The binder covered a patch of the Talaromyces allergen Asp f 15 made mostly of loops and short helices, where an exposed tryptophan and other nonpolar side chains lay among polar groups. All structures and binding outcomes described here were computed rather than measured.

Target sequence: MKIPSTYPLVALLSLSPALAAKSKSTATFDTAYDNPSLSLSTVTCSNGEHGLVTRKYKVISDLPTRYVGGSPTVKAWNDPNCGACYALTYNHTKTVNVLAIDLAVGQFNVALSALNELTGGNAQDFGRVDVQYELVNPRECGMPAK

Starting binder, a minibinder of 67 residues: QADKGKLAAAFAAYAQAKGMSPEEQRKELVRFSDEFMKENGITDPEELKKYLSPGMHQLYMEYKKSQ

Structure prediction before any mutation:
Amino acid sequence: MKIPSTYPLVALLSLSPALAAKSKSTATFDTAYDNPSLSLSTVTCSNGEHGLVTRKYKVISDLPTRYVGGSPTVKAWNDPNCGACYALTYNHTKTVNVLAIDLAVGQFNVALSALNELTGGNAQDFGRVDVQYELVNPRECGMPAK
Amino acid sequence: QADKGKLAAAFAAYAQAKGMSPEEQRKELVRFSDEFMKENGITDPEELKKYLSPGMHQLYMEYKKSQ
């Protein structure tokens, strides 16, 4: 007789970290984020302690990724989530890392190029897609650690 | 006194100087944008896209709907 490891394995149901849920949202696109000359002084994550201009980026093309957009986690100017990197997963199979440069209300709103990468070129046909998202290390978007 | 592309930048400087909470910032962005429209003869809020990022424009439009 032994206390069965299956009690830990049954409690493992609560320890199924492979199924730890990513957050759910949707994602749309806005072609303004595809403009390499878009001034970062005009987006929510502009100056201030957490801003991108403060970190010496001036326009979108200065950023280490073209896959940028607004995130629902950015609530206002100088939000601590400015410059955060989110892994967006579509259809449980395709993941694109998006750099948060702006706020978005209720969902992600990203460069057309990012949503096309996520959807295999179908961003305009789909318009909006369901995604799971997860905060990842900023280096996954090419950003240095804060 | 921002130019036509700098409404958001002027707002950020104002919010920083006043130390606004996020909720205060959202209300004040709408007021700033309404005054900008008035001063520039803009009657269609969609034209604010020329001066606000997509996220800030969305925030303006959502707040106006909730009025």

At the start, the binder's first two helices lay against target Thr42, Ala76 and Trp77. Its fourth helix met target Asp30, Ala32, Tyr33, Asp102, Leu103 and Val105. Each candidate carried swaps in the binder and was compared with the current lead, initially this starting design.

## Candidate 1

With asparagine in place of Ala12, in the first helix, the binder was predicted to perform far better than the starting design. Alanine had simply rested against target Trp77. Asparagine kept that contact, hydrogen-bonded to target Ser46 and the backbone of Ser41 and Val43, and bonded through its own backbone to target Asn47. Binder Gln16 also engaged that asparagine. An amide both donates and accepts hydrogen bonds, which probably suited this polar loop. This candidate became the current lead.

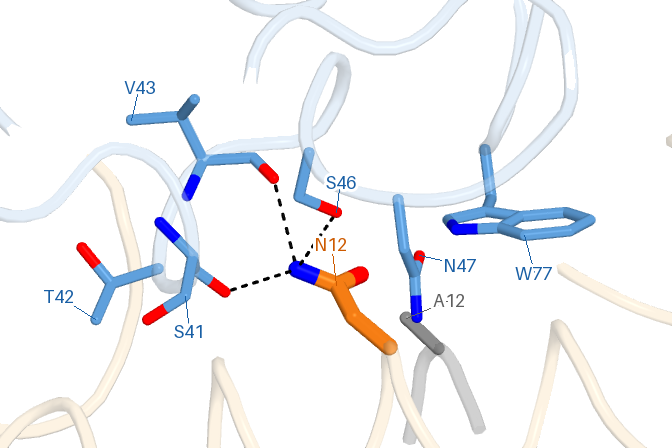
Asparagine (orange) in place of Ala12 (gray), with target residues including Ser41, Val43, Ser46 and Trp77 (blue). The close-ups each come from a single predicted structure, whose polar contacts are dashed; only those that persist from model to model count as bonds in the text.

## Candidate 2

With arginine in place of Pro54, in the fourth helix, predicted binding was greatly reduced. Proline had fitted against target Asp30, Ala32 and Tyr33. Arginine reached instead to target Asn109 and the backbone of Phe29, while binder Gly55 lost its hydrogen bond to target Asp102. The site seemed to prefer a compact ring.

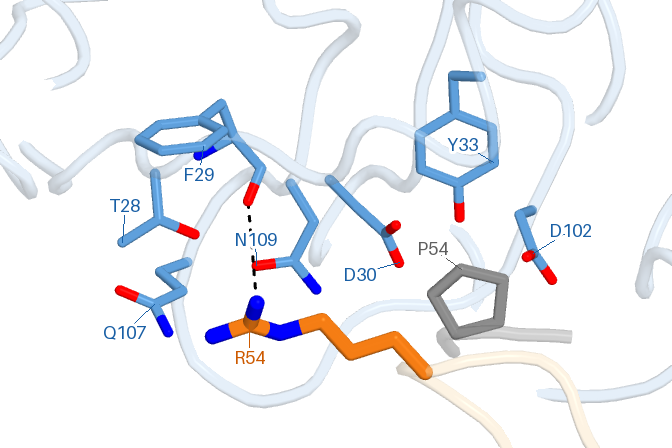
Arginine in place of Pro54, with target Phe29, Asp30, Tyr33 and Asn109.

## Candidate 3

For threonine in place of Gln16, the interface was predicted to bind far worse. Threonine still hydrogen-bonded to target Asn47 but no longer lay against it, and binder Asn12 lost its backbone bond to the same residue. The shorter, branched side chain may have covered this spot poorly.

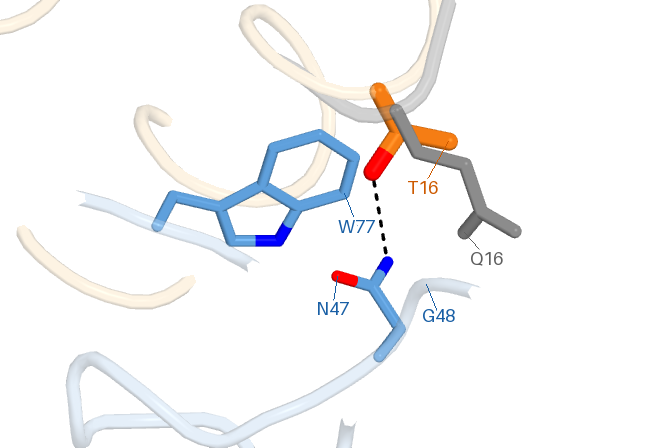
Threonine in place of Gln16, with target Asn47, Gly48 and Trp77.

## Candidate 4

For glutamate in place of Ala13, the model expected binding to hold. Both residues only grazed target Asn47, so the added charge apparently had little to act on. The swap was not kept.

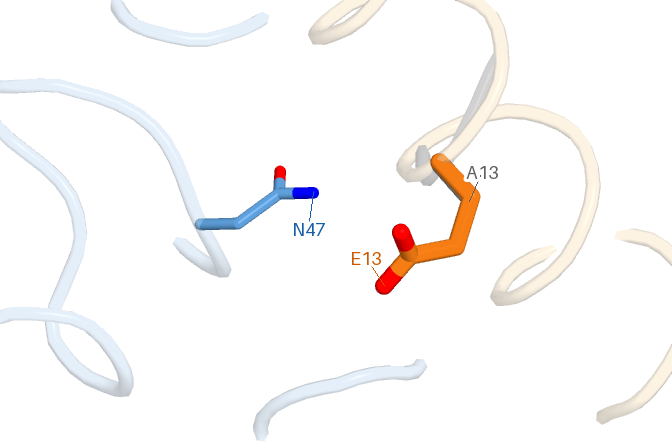
Glutamate in place of Ala13, with target Asn47.

## Candidate 5

With leucine in place of Gln1, the binder performed worse than the current lead in the prediction. The terminal glutamine had touched target Leu38 and hydrogen-bonded to the backbone of Ser39. Leucine, whose side chain cannot form such bonds, made no lasting contact.

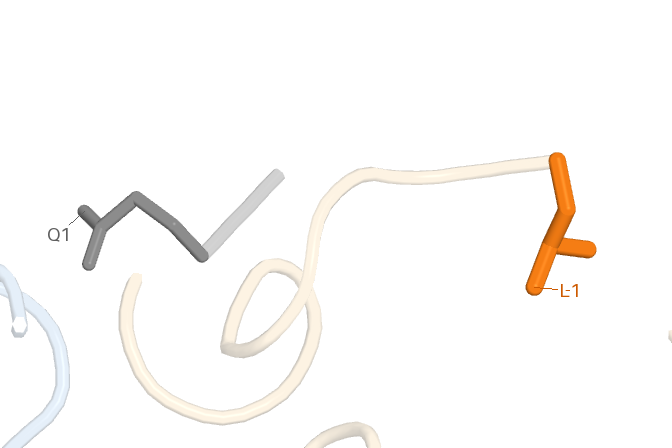
Leucine in place of Gln1, with the old binder laid onto the new pose and no target residue close enough to draw.

## Candidate 6

A binder with tyrosine in place of Gly5, glutamate in place of Gln16 and phenylalanine in place of His57 was predicted to perform on a par with the current lead. Tyrosine added contact with target Leu38 and Thr42, glutamate reproduced glutamine's contacts, and position 57 stayed clear of the target. The extra contact brought no evident net gain, and the lead stood.

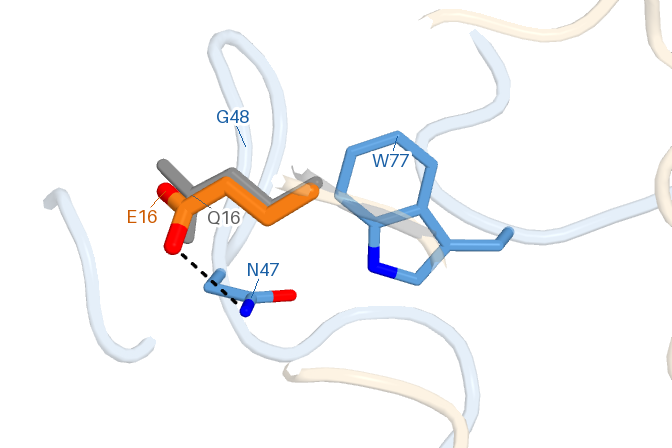
Glutamate in place of Gln16, with target Asn47, Gly48 and Trp77.

## Candidate 7

With tyrosine in place of Gly5, glutamate in place of Gln16 and alanine in place of Glu62, predicted binding was maintained. The first two behaved as before. Alanine gave up most of the contact with target Val105, and binder Arg26 lost its bond to the backbone of target Lys75. Neither contact appeared essential, but the swaps were not adopted.

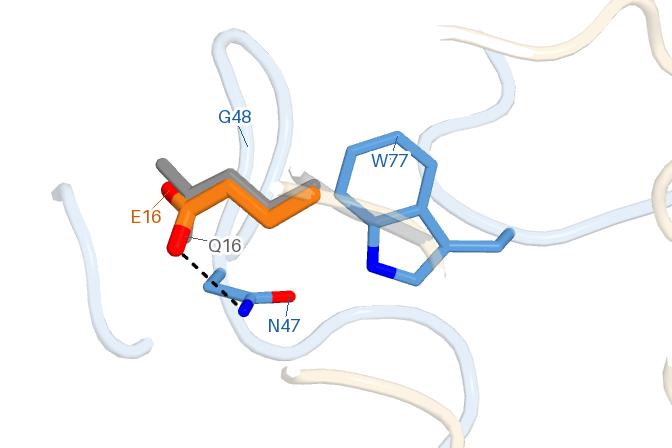
Glutamate in place of Gln16, with target Asn47, Gly48 and Trp77.

## Candidate 8

For alanine in place of Gly5, leucine in place of Gln16 and leucine in place of Met56, the modelled interface bound far worse. Ala5 only brushed the target. Leu16 kept target Trp77 but lost Asn47, and Leu56 lacked methionine's contact with target Val43. Binder Ser53 gained bonds to the backbone of target Thr42, evidently without compensating. No single swap could be blamed.

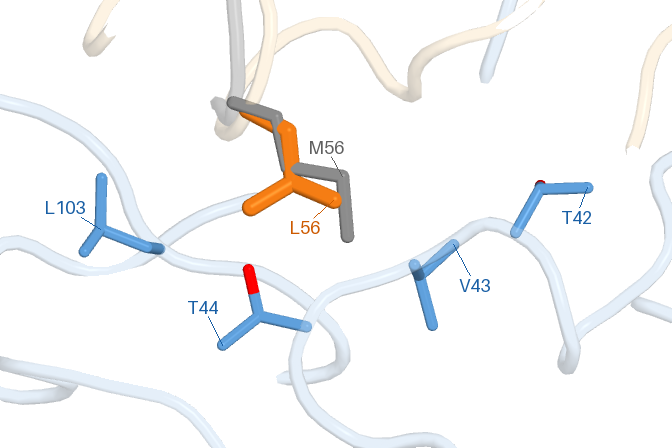
Leucine in place of Met56, with target Thr42, Val43 and Thr44.

## Candidate 9

For glutamate in place of Gln16, methionine in place of Phe32 and alanine in place of Glu62, the model expected binding to rise. Glutamate retained target Asn47 and Trp77 and added a hydrogen bond to the backbone of Gly48. Position 32 stayed off the interface, and Ala62 largely let go of target Val105. The new bond may have helped, but Glu16 and Ala62 had also appeared in candidate 7 without a gain, so credit belonged to the combination. All three swaps entered the current lead.

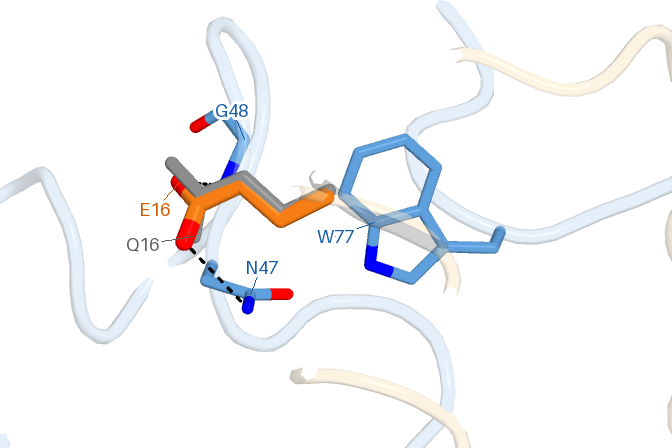
Glutamate in place of Gln16, with target Asn47, Gly48 and Trp77.

## Candidate 10

With tyrosine in place of Ala9, computed performance was level with the current lead. Alanine had skimmed target Ser41 and Thr42, whereas tyrosine settled against Ser41. A ring on this small polar residue seemed to add little, and it was not retained.

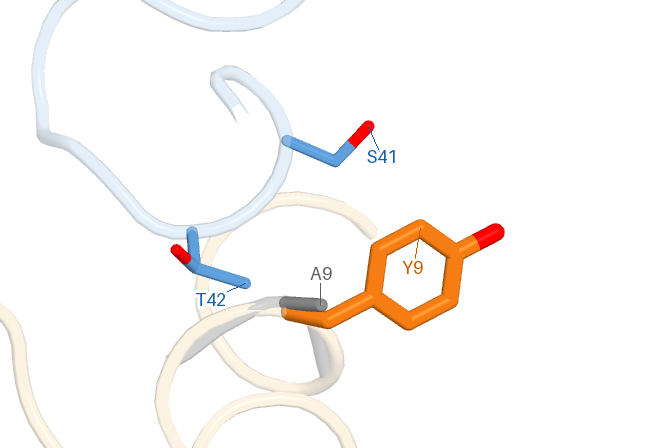
Tyrosine in place of Ala9, with target Ser41 and Thr42.

## Candidate 11

A binder with aspartate in place of Pro54 was predicted to perform far worse than the current lead. It could not be placed reliably on the target, so its contacts were unknown. Losing proline's fit against target Ala32 and Tyr33 was a plausible cause, perhaps compounded by repulsion from target Asp30 and Asp102.

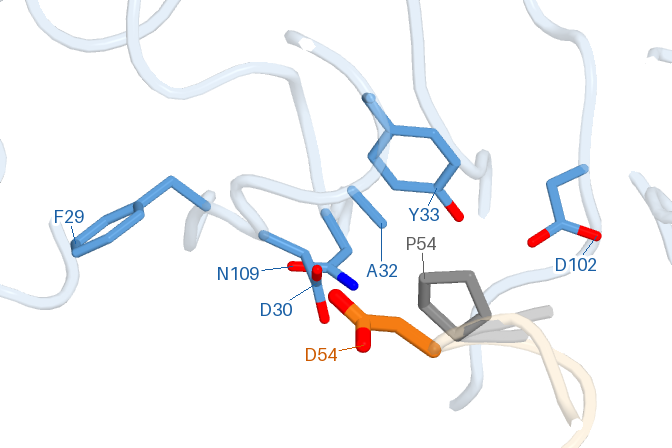
Aspartate in place of Pro54, laid onto the earlier design's pose, with target Asp30, Tyr33 and Asp102.

## Candidate 12

With lysine in place of Phe11, lysine in place of Glu16 and glycine in place of Leu59, predicted binding was sharply reduced. Neither lysine held on to the target, glycine lost leucine's contact with target Leu103, and binder Asn12 lost part of its network. Both main contact regions were disturbed, leaving each swap's share unclear.

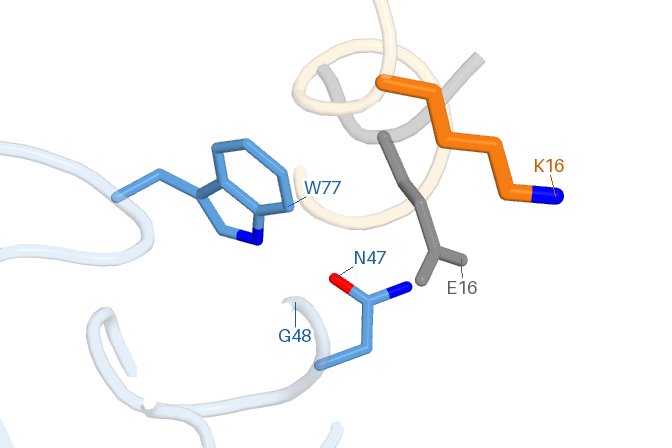
Lysine in place of Glu16, with target Asn47, Gly48 and Trp77.

## Candidate 13

For glutamate in place of Lys4, the interface was predicted to bind no differently. Lysine had lain along target Leu38 and Thr42, while glutamate hardly reached Thr42. This peripheral contact seemed dispensable, though the lead kept its lysine.

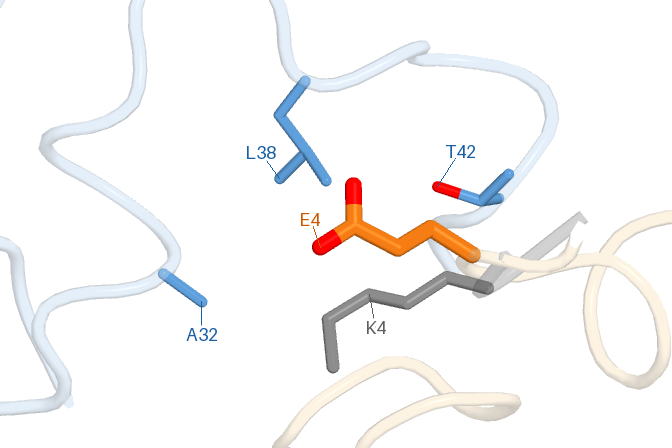
Glutamate in place of Lys4, with target Leu38 and Thr42.

## Candidate 14

For glutamate in place of Ala15, glutamine in place of Arg26 and proline in place of Leu59, the model expected binding to fall. Positions 15 and 59 still met target Trp77 and Leu103, respectively, and position 26 lost only a faint touch on target Lys75. Binder Glu16 lost its bond to target Gly48. Proline may have strained the fourth helix, but it was not tested alone.

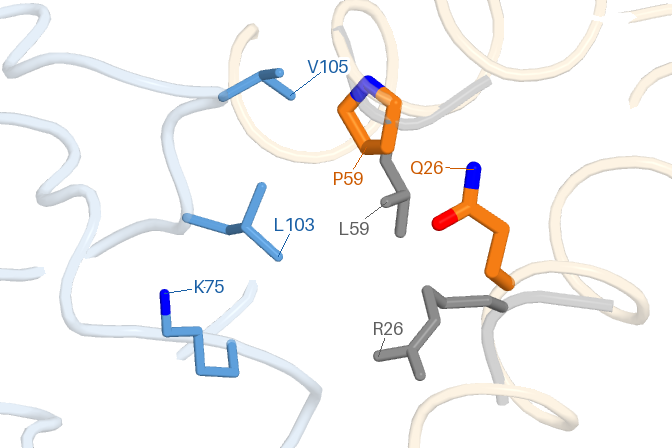
Proline in place of Leu59 and glutamine in place of Arg26, with target Lys75, Leu103 and Val105.

## Candidate 15

With isoleucine in place of Asn12, valine in place of Ala15 and glutamate in place of Lys38, predicted performance matched the current lead. Isoleucine traded asparagine's hydrogen bonds for nonpolar contact with target Thr42 while keeping Trp77. Valine also met that tryptophan, and position 38 remained away from the target. Close packing may have made up for the lost bonds and for binder Glu16's looser hold on target Asn47 and Gly48. The lead was unchanged.

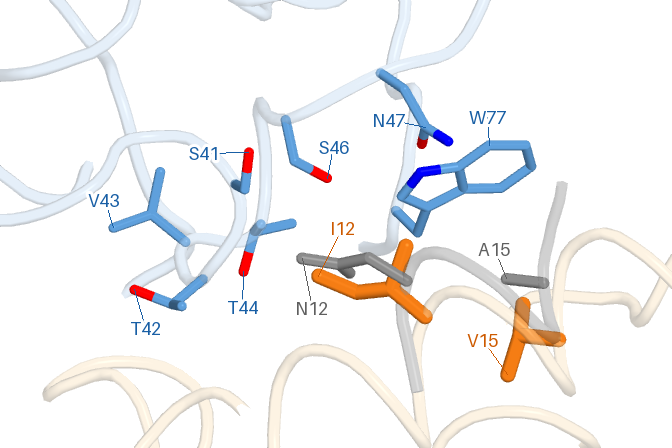
Isoleucine in place of Asn12 and valine in place of Ala15, with target Thr42, Ser46 and Trp77.

## Candidate 16

A binder with leucine in place of Glu16 was predicted to perform about as well as the current lead, which it did not replace. Leucine gave up the hydrogen bonds to target Asn47 and Gly48 but, unlike in candidate 8, lay against both Asn47 and Trp77. Taken with the threonine result, this suggested that covering those residues mattered more than bonding to them.

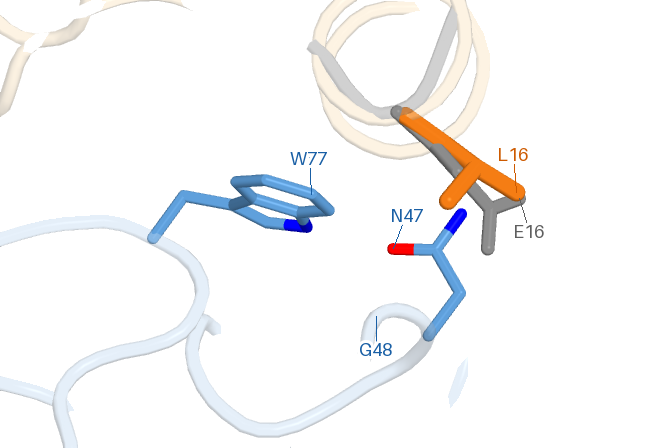
Leucine in place of Glu16, with target Asn47, Gly48 and Trp77.

## Candidate 17

With glycine in place of Asn12, modelled binding was greatly reduced. Of asparagine's contacts, only the backbone bond to target Asn47 survived, and binder Glu16 loosened too. Glycine probably left empty a space that asparagine or isoleucine could fill, and it also tends to destabilize helices.

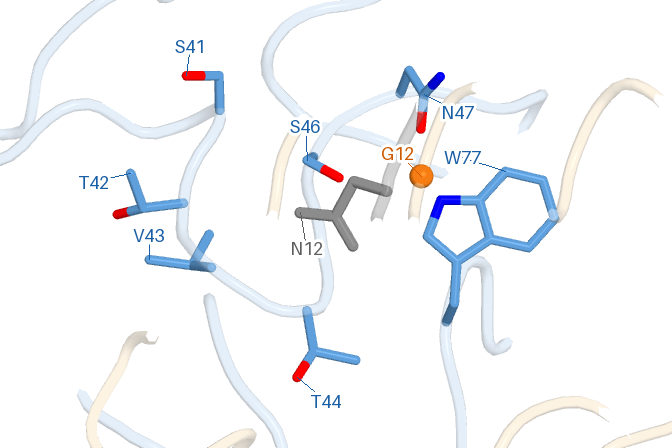
Glycine in place of Asn12, with target Ser41, Val43, Ser46 and Asn47.

## Candidate 18

For arginine in place of Gly55, the interface was predicted to bind far worse. Glycine's backbone had hydrogen-bonded to target Asp102, whereas the variant yielded no dependable bound structure. Despite its complementary charge, arginine probably had no room at so close an approach.

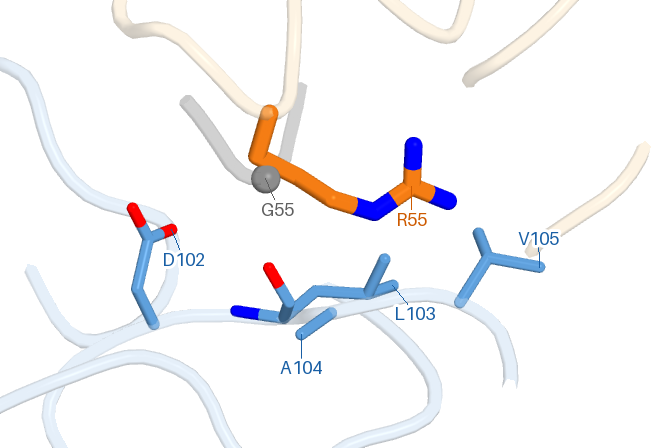
Arginine in place of Gly55, with target Asp102, Leu103, Ala104 and Val105.

## Candidate 19

For histidine in place of Ala8, isoleucine in place of Glu16 and asparagine in place of Pro54, the model expected binding to fall steeply. The original residues had met target Thr42, Asn47 and Tyr33, respectively, but the variant's placement was too uncertain to compare contacts. The result fitted the earlier losses at position 54 without isolating that swap.

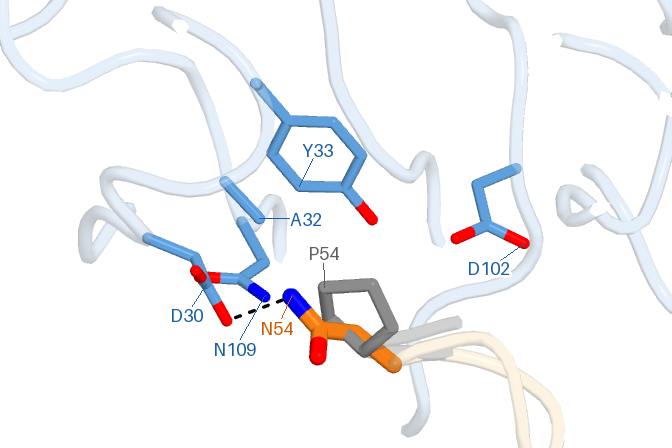
Asparagine in place of Pro54, with target Asp30, Ala32, Tyr33 and Asp102.

## What the target wants

The best design was candidate 9, carrying Asn12, Glu16, Met32 and Ala62. It was predicted to bind far better than the start, with a confidently modelled interface.

Final binder: QADKGKLAAAFNAYAEAKGMSPEEQRKELVRMSDEFMKENGITDPEELKKYLSPGMHQLYMAYKKSQ

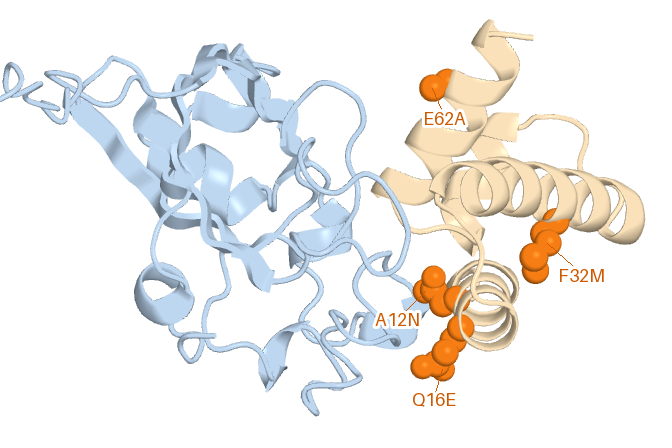
The final complex, with the target in pale blue, the binder in pale orange and the changed side chains as orange spheres.

The predictions favored a first helix that filled the space between target Trp77 and the stretch from Ser41 to Gly48. Binder position 12 did well with asparagine, tolerated isoleucine alongside other swaps, and fared much worse with alanine or glycine. Position 16 suited glutamine, glutamate or leucine lying against target Asn47 and Trp77, but not threonine.

In the fourth helix, the predictions favored keeping compact Pro54 against target Tyr33 and side-chain-free Gly55 at target Asp102, and avoiding arginine at either position or aspartate at 54. Binder Met56 and Leu59 supplied nonpolar contact with target Val43 and Leu103, though neither was tested alone. Binder Gln25, Ser53 and Gln58 contributed hydrogen bonds and were never varied. At the margins, glutamine was preferred to leucine at position 1, while added bulk or altered charge at positions 4, 9 and 13 offered no predicted gain.